# Designing a minibinder for Trichinella ENY2

The target was the transcription and mRNA export factor ENY2 from Trichinella.

Target sequence: MSNRLTDNIEKRLIETGERERLTELLRSLLRSSNWAEKVREECLKIIKRDGIDGITVETVVTEILPTARRLVPESIKRQLLEQLQQFCEEETE

Starting binder: PPPASEREQAAAEKAFIKRLRRIVARLLLKLAAKEGAGDAYGEEEEEEEEEEEEEYALEQFMAAELIEEALEEVARRLEND

Every structure and binding outcome here is a prediction drawn from a modeled interface, not a measurement.

1. All told, the candidate with glutamine in place of Lys30 and phenylalanine in place of Leu71 was predicted to bind much like the starting design. Binder position 30 had no lasting contact either way. On the binder's second helix, Phe71 kept leucine's contacts with the target's Thr6, Ile9, Glu10 and Leu84 but lost Leu13, so the larger ring reached nothing new. The starting design remained the running best.

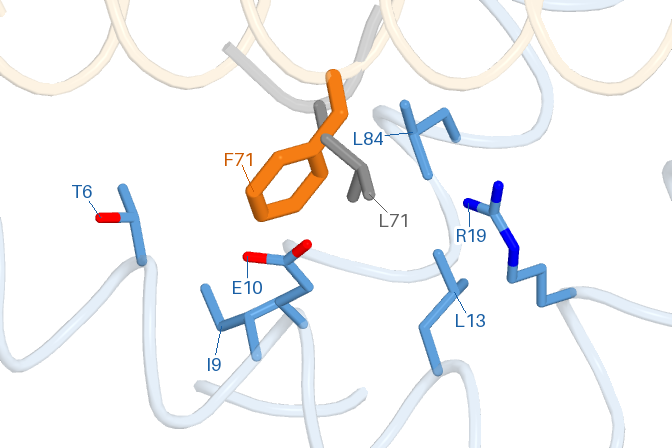
Phenylalanine in place of Leu71 near the target's Thr6, Ile9, Glu10, Leu13 and Leu84, with the old side chain gray, the new one orange and target residues blue. These views use one predicted model apiece and draw its polar contacts as dashes; only those that persist from model to model count as bonds in the text.

2. A binder with isoleucine in place of Leu28 and methionine in place of Glu35 was a comparable predicted hit to the running best. Both positions lay on the first helix. Ile28 still touched the target's Ile47 but traded Val57 for Ile55, while Met35 rested on the target's Ile52 as glutamate had. This looked like an even exchange of hydrophobic contacts, and neither mutation was kept.

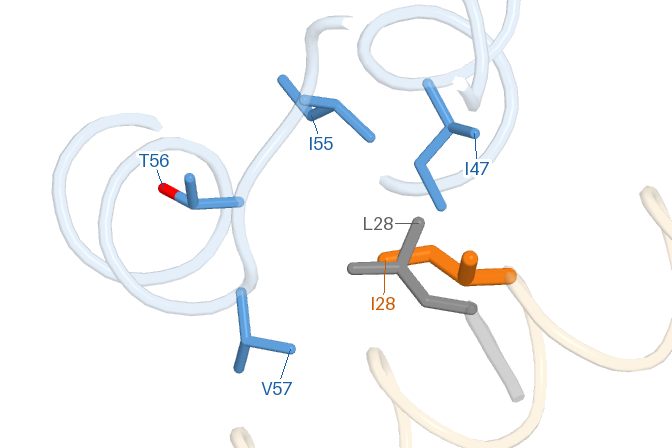
Isoleucine in place of Leu28, with the target's Ile47, Ile55, Thr56 and Val57.

3. With methionine in place of Leu27, phenylalanine in place of Leu28 and phenylalanine in place of Leu71, the binder was expected to bind about equally well. Met27 reached beyond the target's Leu44 to Arg40, Cys43 and Ile47. Phe28 spread across a largely hydrophobic target patch, and Phe71 matched leucine's contacts. The binder's Ala75 and Leu78 both lost the target's Leu5, which may have offset the gains. The running best stood.

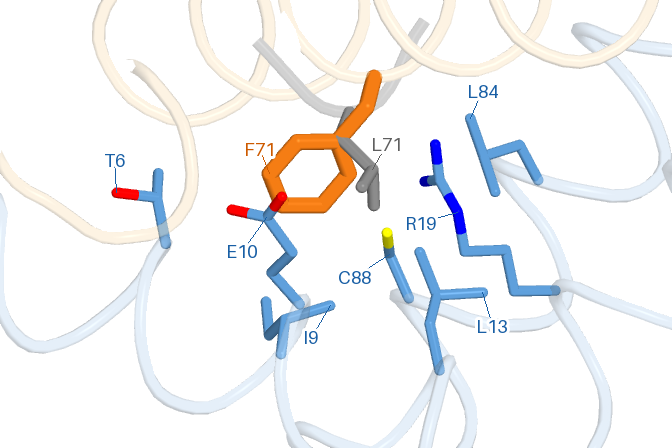
Phenylalanine in place of Leu71, with the target's Thr6, Ile9, Glu10, Leu13 and Leu84.

4. Putting aspartate in place of Gln60 and methionine in place of Arg77 left predicted binding essentially untouched. Asp60 formed a salt bridge with the target's Arg27, which glutamine had only grazed, and Met77 added the target's Gln85 to an existing contact with Leu81. On the first helix, however, Phe16 lost the target's Trp35 and Ile17 lost Leu65. Neither mutation went forward.

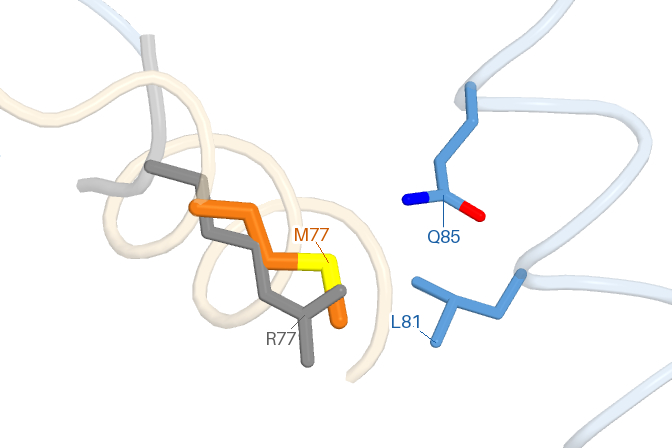
Methionine in place of Arg77, with the target's Leu81 and Gln85.

5. Introducing tryptophan in place of Ala70 and arginine in place of Glu73 gave no real shift in predicted binding. Trp70 covered the target's Lys77, Leu80 and Leu81, where alanine had met only Leu80. But Arg73 gave up the target's Leu81, and the binder's Leu66 and Ile67 lost Lys77 and Leu80 respectively. The big ring seemed merely to take over its neighbors' work, and the pair was dropped.

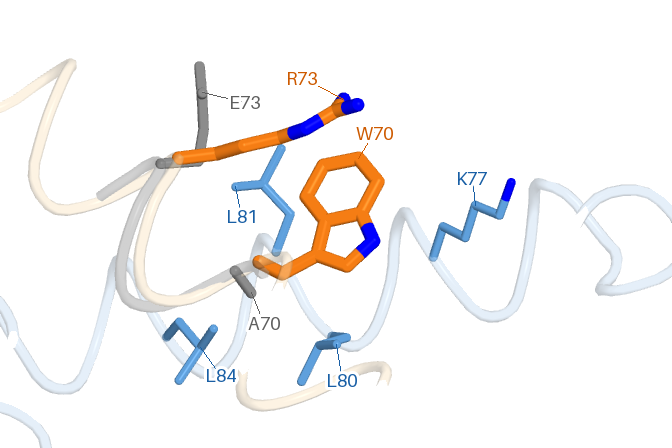
Tryptophan in place of Ala70 and arginine in place of Glu73, with the target's Lys77, Leu80, Leu81 and Leu84.

6. Overall, the variant with isoleucine in place of Leu27 and phenylalanine in place of Leu28 was predicted to bind more strongly. Ile27 kept the target's Leu44 and added Arg40 and Ile47. Leu28 had touched only the target's Ile47 and Val57, whereas Phe28 also covered Ile52, Ile55, Thr56 and Val60, a surface well suited to a broad nonpolar ring. Phe28 had made the same contacts in candidate 3 without a gain, so its companions apparently mattered. This became the running best.

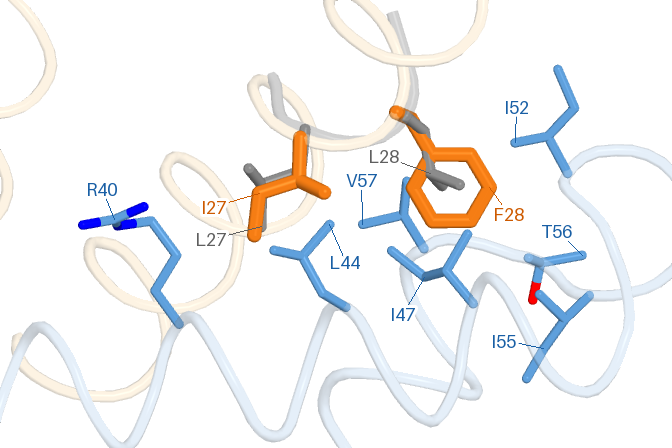
Isoleucine in place of Leu27 and phenylalanine in place of Leu28, with the target's Arg40, Leu44, Ile47, Ile52, Ile55 and Val57.

7. A binder carrying alanine in place of Ser5 and isoleucine in place of Leu78 matched the running best in predicted binding. Ala5 lost serine's contact with the target's Thr6 and a backbone hydrogen bond to Asp7, apparently at little cost. Near the end of the second helix, Ile78 met the target's Leu5 and Cys88 just as leucine had. Neither mutation was retained.

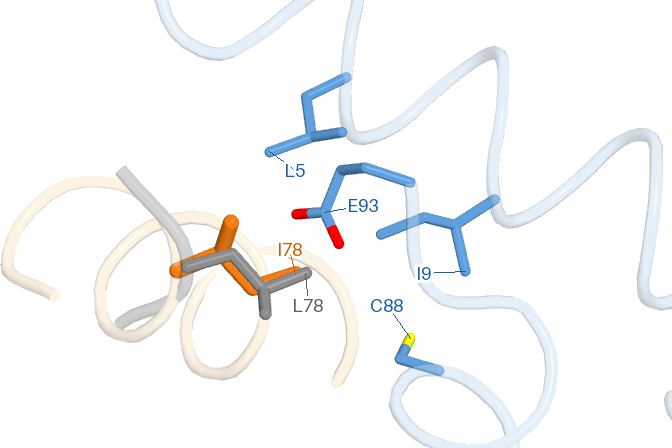
Isoleucine in place of Leu78, with the target's Leu5, Ile9 and Cys88.

8. Given alanine in place of Met62 and alanine in place of Glu68, the binder was expected to bind about as well as before. Ala62 kept the target's Trp35 but no longer reached Leu30 or Val72. Removing Glu68 ended both a salt bridge with the target's Arg19 and a likely repulsion from Glu10. The binder's Glu8 then paired with that arginine, perhaps softening the loss. The running best was unchanged.

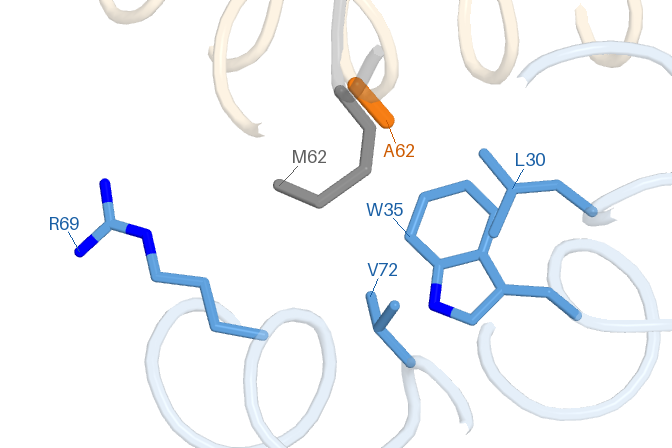
Alanine in place of Met62, with the target's Leu30, Trp35, Arg69 and Val72.

9. Putting lysine in place of Leu58 and phenylalanine in place of Ala63 severely compromised predicted binding. The complex had no reliable modeled arrangement, so the new contacts could not be read. Leu58 had rested on the target's Trp35, and Ala63 on Thr23 and Leu26. A charge at a hydrophobic contact, a ring in a snug space, or both could have been responsible. The pair was discarded.

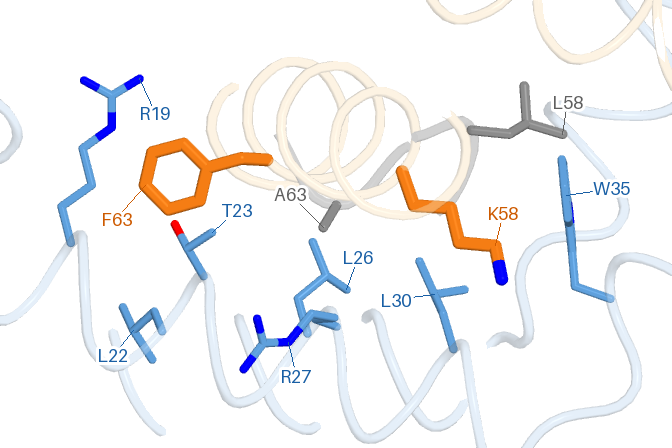
Lysine in place of Leu58 and phenylalanine in place of Ala63, with the target's Thr23, Leu26, Arg27, Leu30 and Trp35.

10. Introducing arginine in place of each of Glu8, Glu35 and Ala64 brought an improvement in predicted binding. Glu8 had sat close to the target's similarly charged Glu10, whereas Arg8 lay against that residue and formed a salt bridge with Asp7. Arg35 bridged to the target's Asp53, where glutamate had only brushed Ile52. Arg64 hardly met the target. Better charge matching at both ends of the first helix was a plausible cause, though no mutation was tested alone. All three entered the running best.

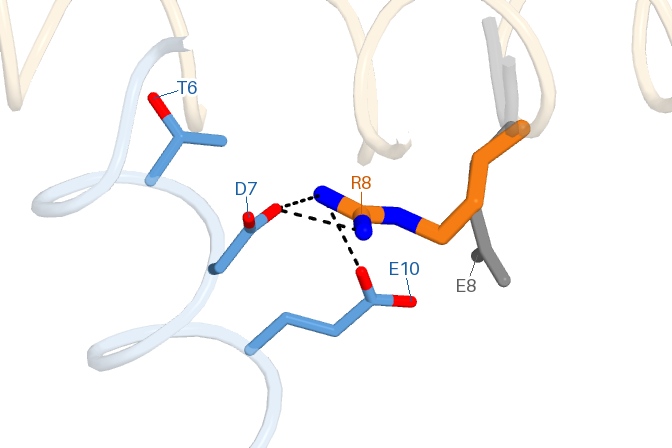
Arginine in place of Glu8, with the target's Thr6, Asp7 and Glu10.

11. Taken together, glutamine in place of Arg21 and isoleucine in place of Ala63 were predicted to weaken binding. Gln21 touched the target's Val57 and Val61 but lacked arginine's salt bridge to Glu58. Ile63 added the target's Arg27 and Leu30 to alanine's contacts, while the binder's Glu59 lost Leu30. The missing charge pair or crowding at position 63 could have explained the decline, and neither mutation was kept.

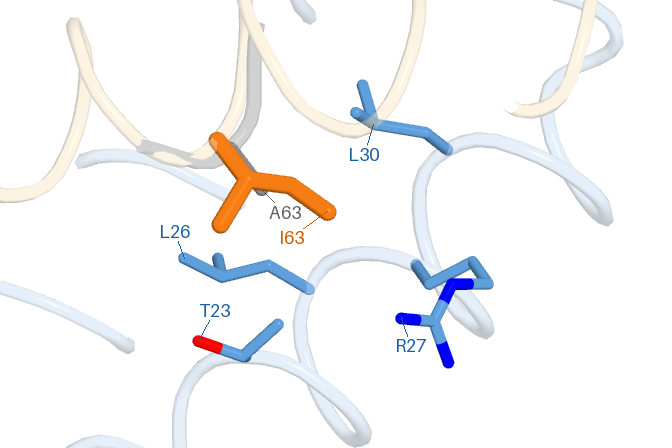
Isoleucine in place of Ala63, with the target's Thr23, Leu26, Arg27 and Leu30.

12. A binder with phenylalanine in place of Ile17, alanine in place of Leu58 and methionine in place of Gln60 was a weaker predicted hit than the running best. Ile17 had leaned on the target's Leu65, but Phe17 found no stable partner, and the nearby Leu20 lost the target's Ile64. Ala58 still touched the target's Trp35, with less side chain to offer. Met60 settled against the target's Thr23 and Arg27, evidently without making up the difference. The candidate was set aside.

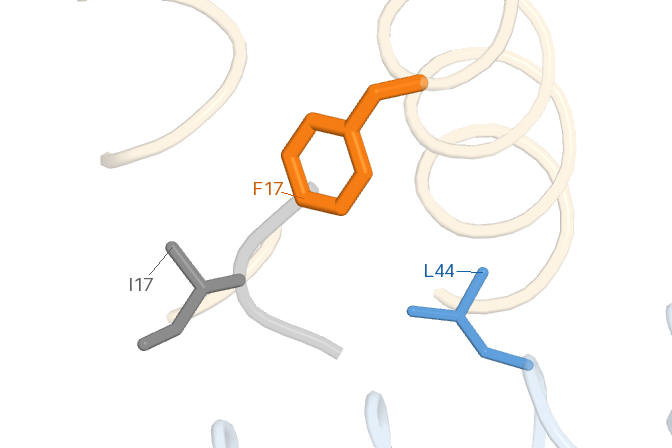
Phenylalanine in place of Ile17, with the old binder laid onto the new pose and the target's Leu44 drawn.

13. With tyrosine in place of Phe16, arginine in place of Lys30 and phenylalanine in place of Ala63, the binder was expected to bind far worse. Tyr16 lost phenylalanine's contacts with the target's Trp35 and Leu65, perhaps because its hydroxyl suited that nonpolar site poorly. Arg30, like lysine, sat near the target's positive Arg40. Phe63 reached only the target's Thr23 and Leu26, as alanine had. Every candidate that enlarged position 63 had fared worse, suggesting limited room, though each carried other mutations. None of these three was kept.

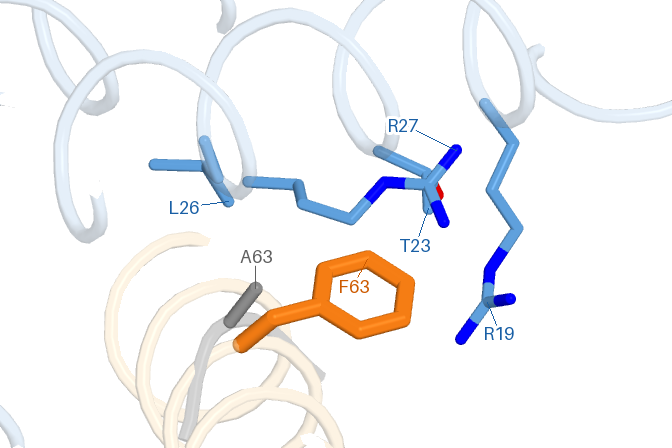
Phenylalanine in place of Ala63, with the target's Arg19, Thr23, Leu26 and Arg27.

14. Putting tyrosine in place of Ile17, threonine in place of Phe28 and alanine in place of Gln60 compromised predicted binding. Small, polar Thr28 only skimmed the target's Ile47, Ile52 and Ile55, leaving the hydrophobic patch largely uncovered, which was a likely cost. Tyr17 left the target's Leu65 for Glu58 and Val61, while position 60 stayed marginal. The running best held.

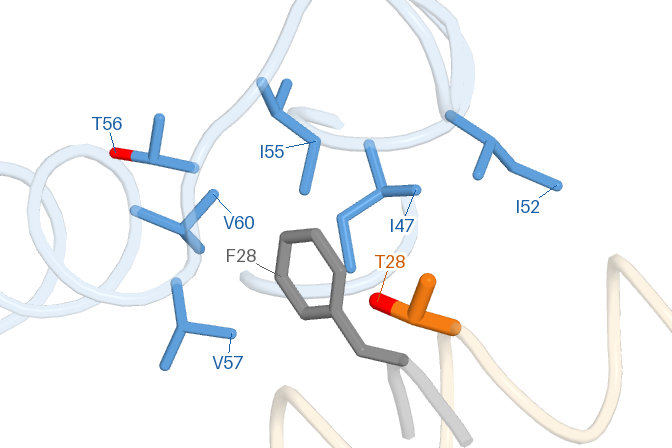
Threonine in place of Phe28, with the target's Ile47, Ile52, Ile55, Thr56, Val57 and Val60.

15. Introducing valine in place of Leu20 and leucine in place of Arg77 produced a decline in predicted binding. Leu20 had reached the target's Ile64 and Leu65, but the shorter valine met only Val61. Binder position 77 had scarcely any contact before or after, so thinner packing at position 20 seemed the likelier cause. Both mutations were dropped.

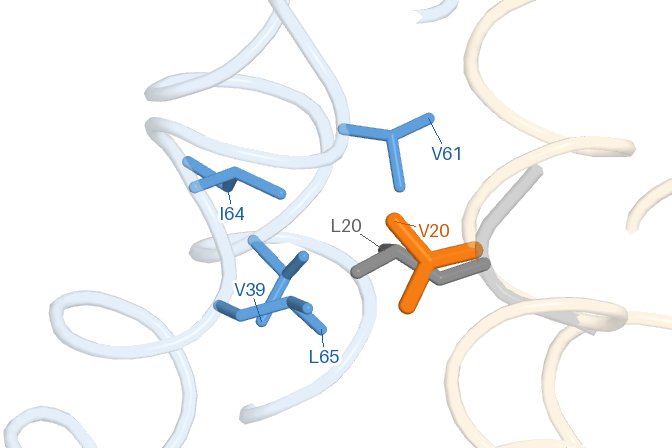
Valine in place of Leu20, with the target's Val39, Val61, Ile64 and Leu65.

16. On balance, the variant with histidine in place of Arg64 and serine in place of Ala75 was predicted to bind no differently. His64, like arginine, only grazed the target's Arg19 and Thr23. Ser75 kept the contact with the target's Leu5 and added a hydrogen bond to Thr6, which may simply have replaced one to water. Neither mutation was carried forward.

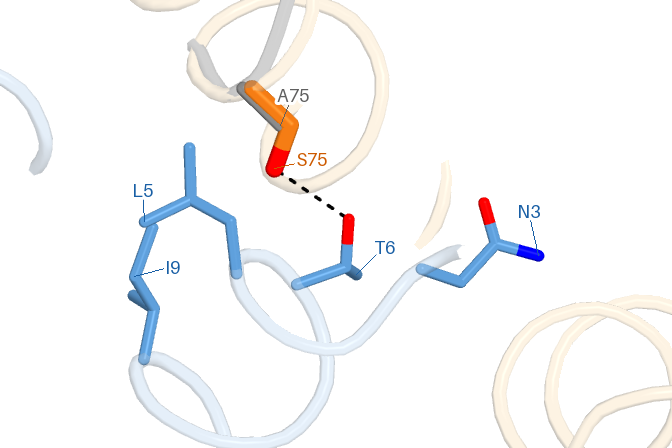
Serine in place of Ala75, with the target's Asn3, Leu5, Thr6 and Ile9.

17. A binder with serine in place of Pro1 and tyrosine in place of Glu65 was a stronger predicted hit than the running best. The binder's first residue stayed clear of the target. Glu65 had formed a salt bridge with the target's Arg69, while Tyr65 both hydrogen-bonded to it and lay against it, as an aromatic ring can with arginine. The binder's Phe16 also gained the target's Ala68. The contacts pointed to tyrosine as the likelier contributor, and both mutations were kept.

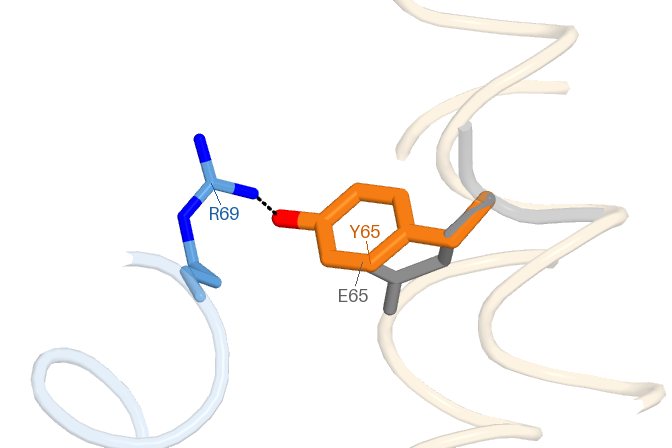
Tyrosine in place of Glu65, with the target's Arg69.

That last candidate was the best overall, with a confidently modeled interface and far better predicted binding than the start. It carried the mutations Ser1, Arg8, Ile27, Phe28, Arg35, Arg64 and Tyr65.

Final binder: SPPASERRQAAAEKAFIKRLRRIVARIFLKLAAKRGAGDAYGEEEEEEEEEEEEEYALEQFMARYLIEEALEEVARRLEND

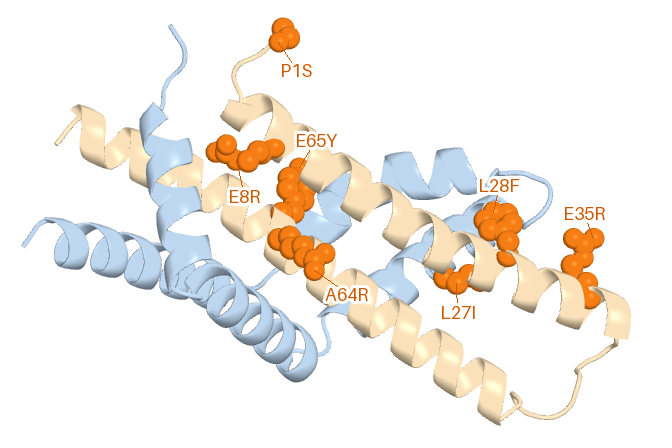
The whole final complex, with the target pale blue, the binder pale orange and the side chains that differ from the start as orange spheres.

For this target, the predictions favored a hydrophobic face along the binder's first helix. Phe16 covered the target's Trp35, Leu65 and Ala68, while the aliphatic Ile17, Leu20 and Val24 lined the stretch from the target's Val57 to Leu65. Ile27 and Phe28 worked as a pair over the target's Leu44, Ile47 and the patch from Ile52 to Val60. On the second helix, the best design kept Leu58 against the target's Trp35, a small alanine at position 63, and nonpolar Ile67, Leu71, Val74 and Leu78 along the remaining surface.

Around that core, the predictions favored complementary side chains: binder arginines at 8, 21 and 35 facing the target's Asp7 and Glu10, Glu58, and Asp53 respectively, and Tyr65 against the target's Arg69. The binder's Glu55 and Glu59, never varied, paired with the target's Arg40, Arg27 and Arg31.

The predictions disfavored candidates with bulk at binder position 63, a ring at 17, tyrosine at 16, smaller side chains at 20 or 28, a neutral residue at 21, or lysine or alanine at 58. Each of these came with other mutations, so they are warnings and not isolated effects. Extra contacts around binder positions 60, 70, 75 and 77 brought no predicted gain in the combinations tried.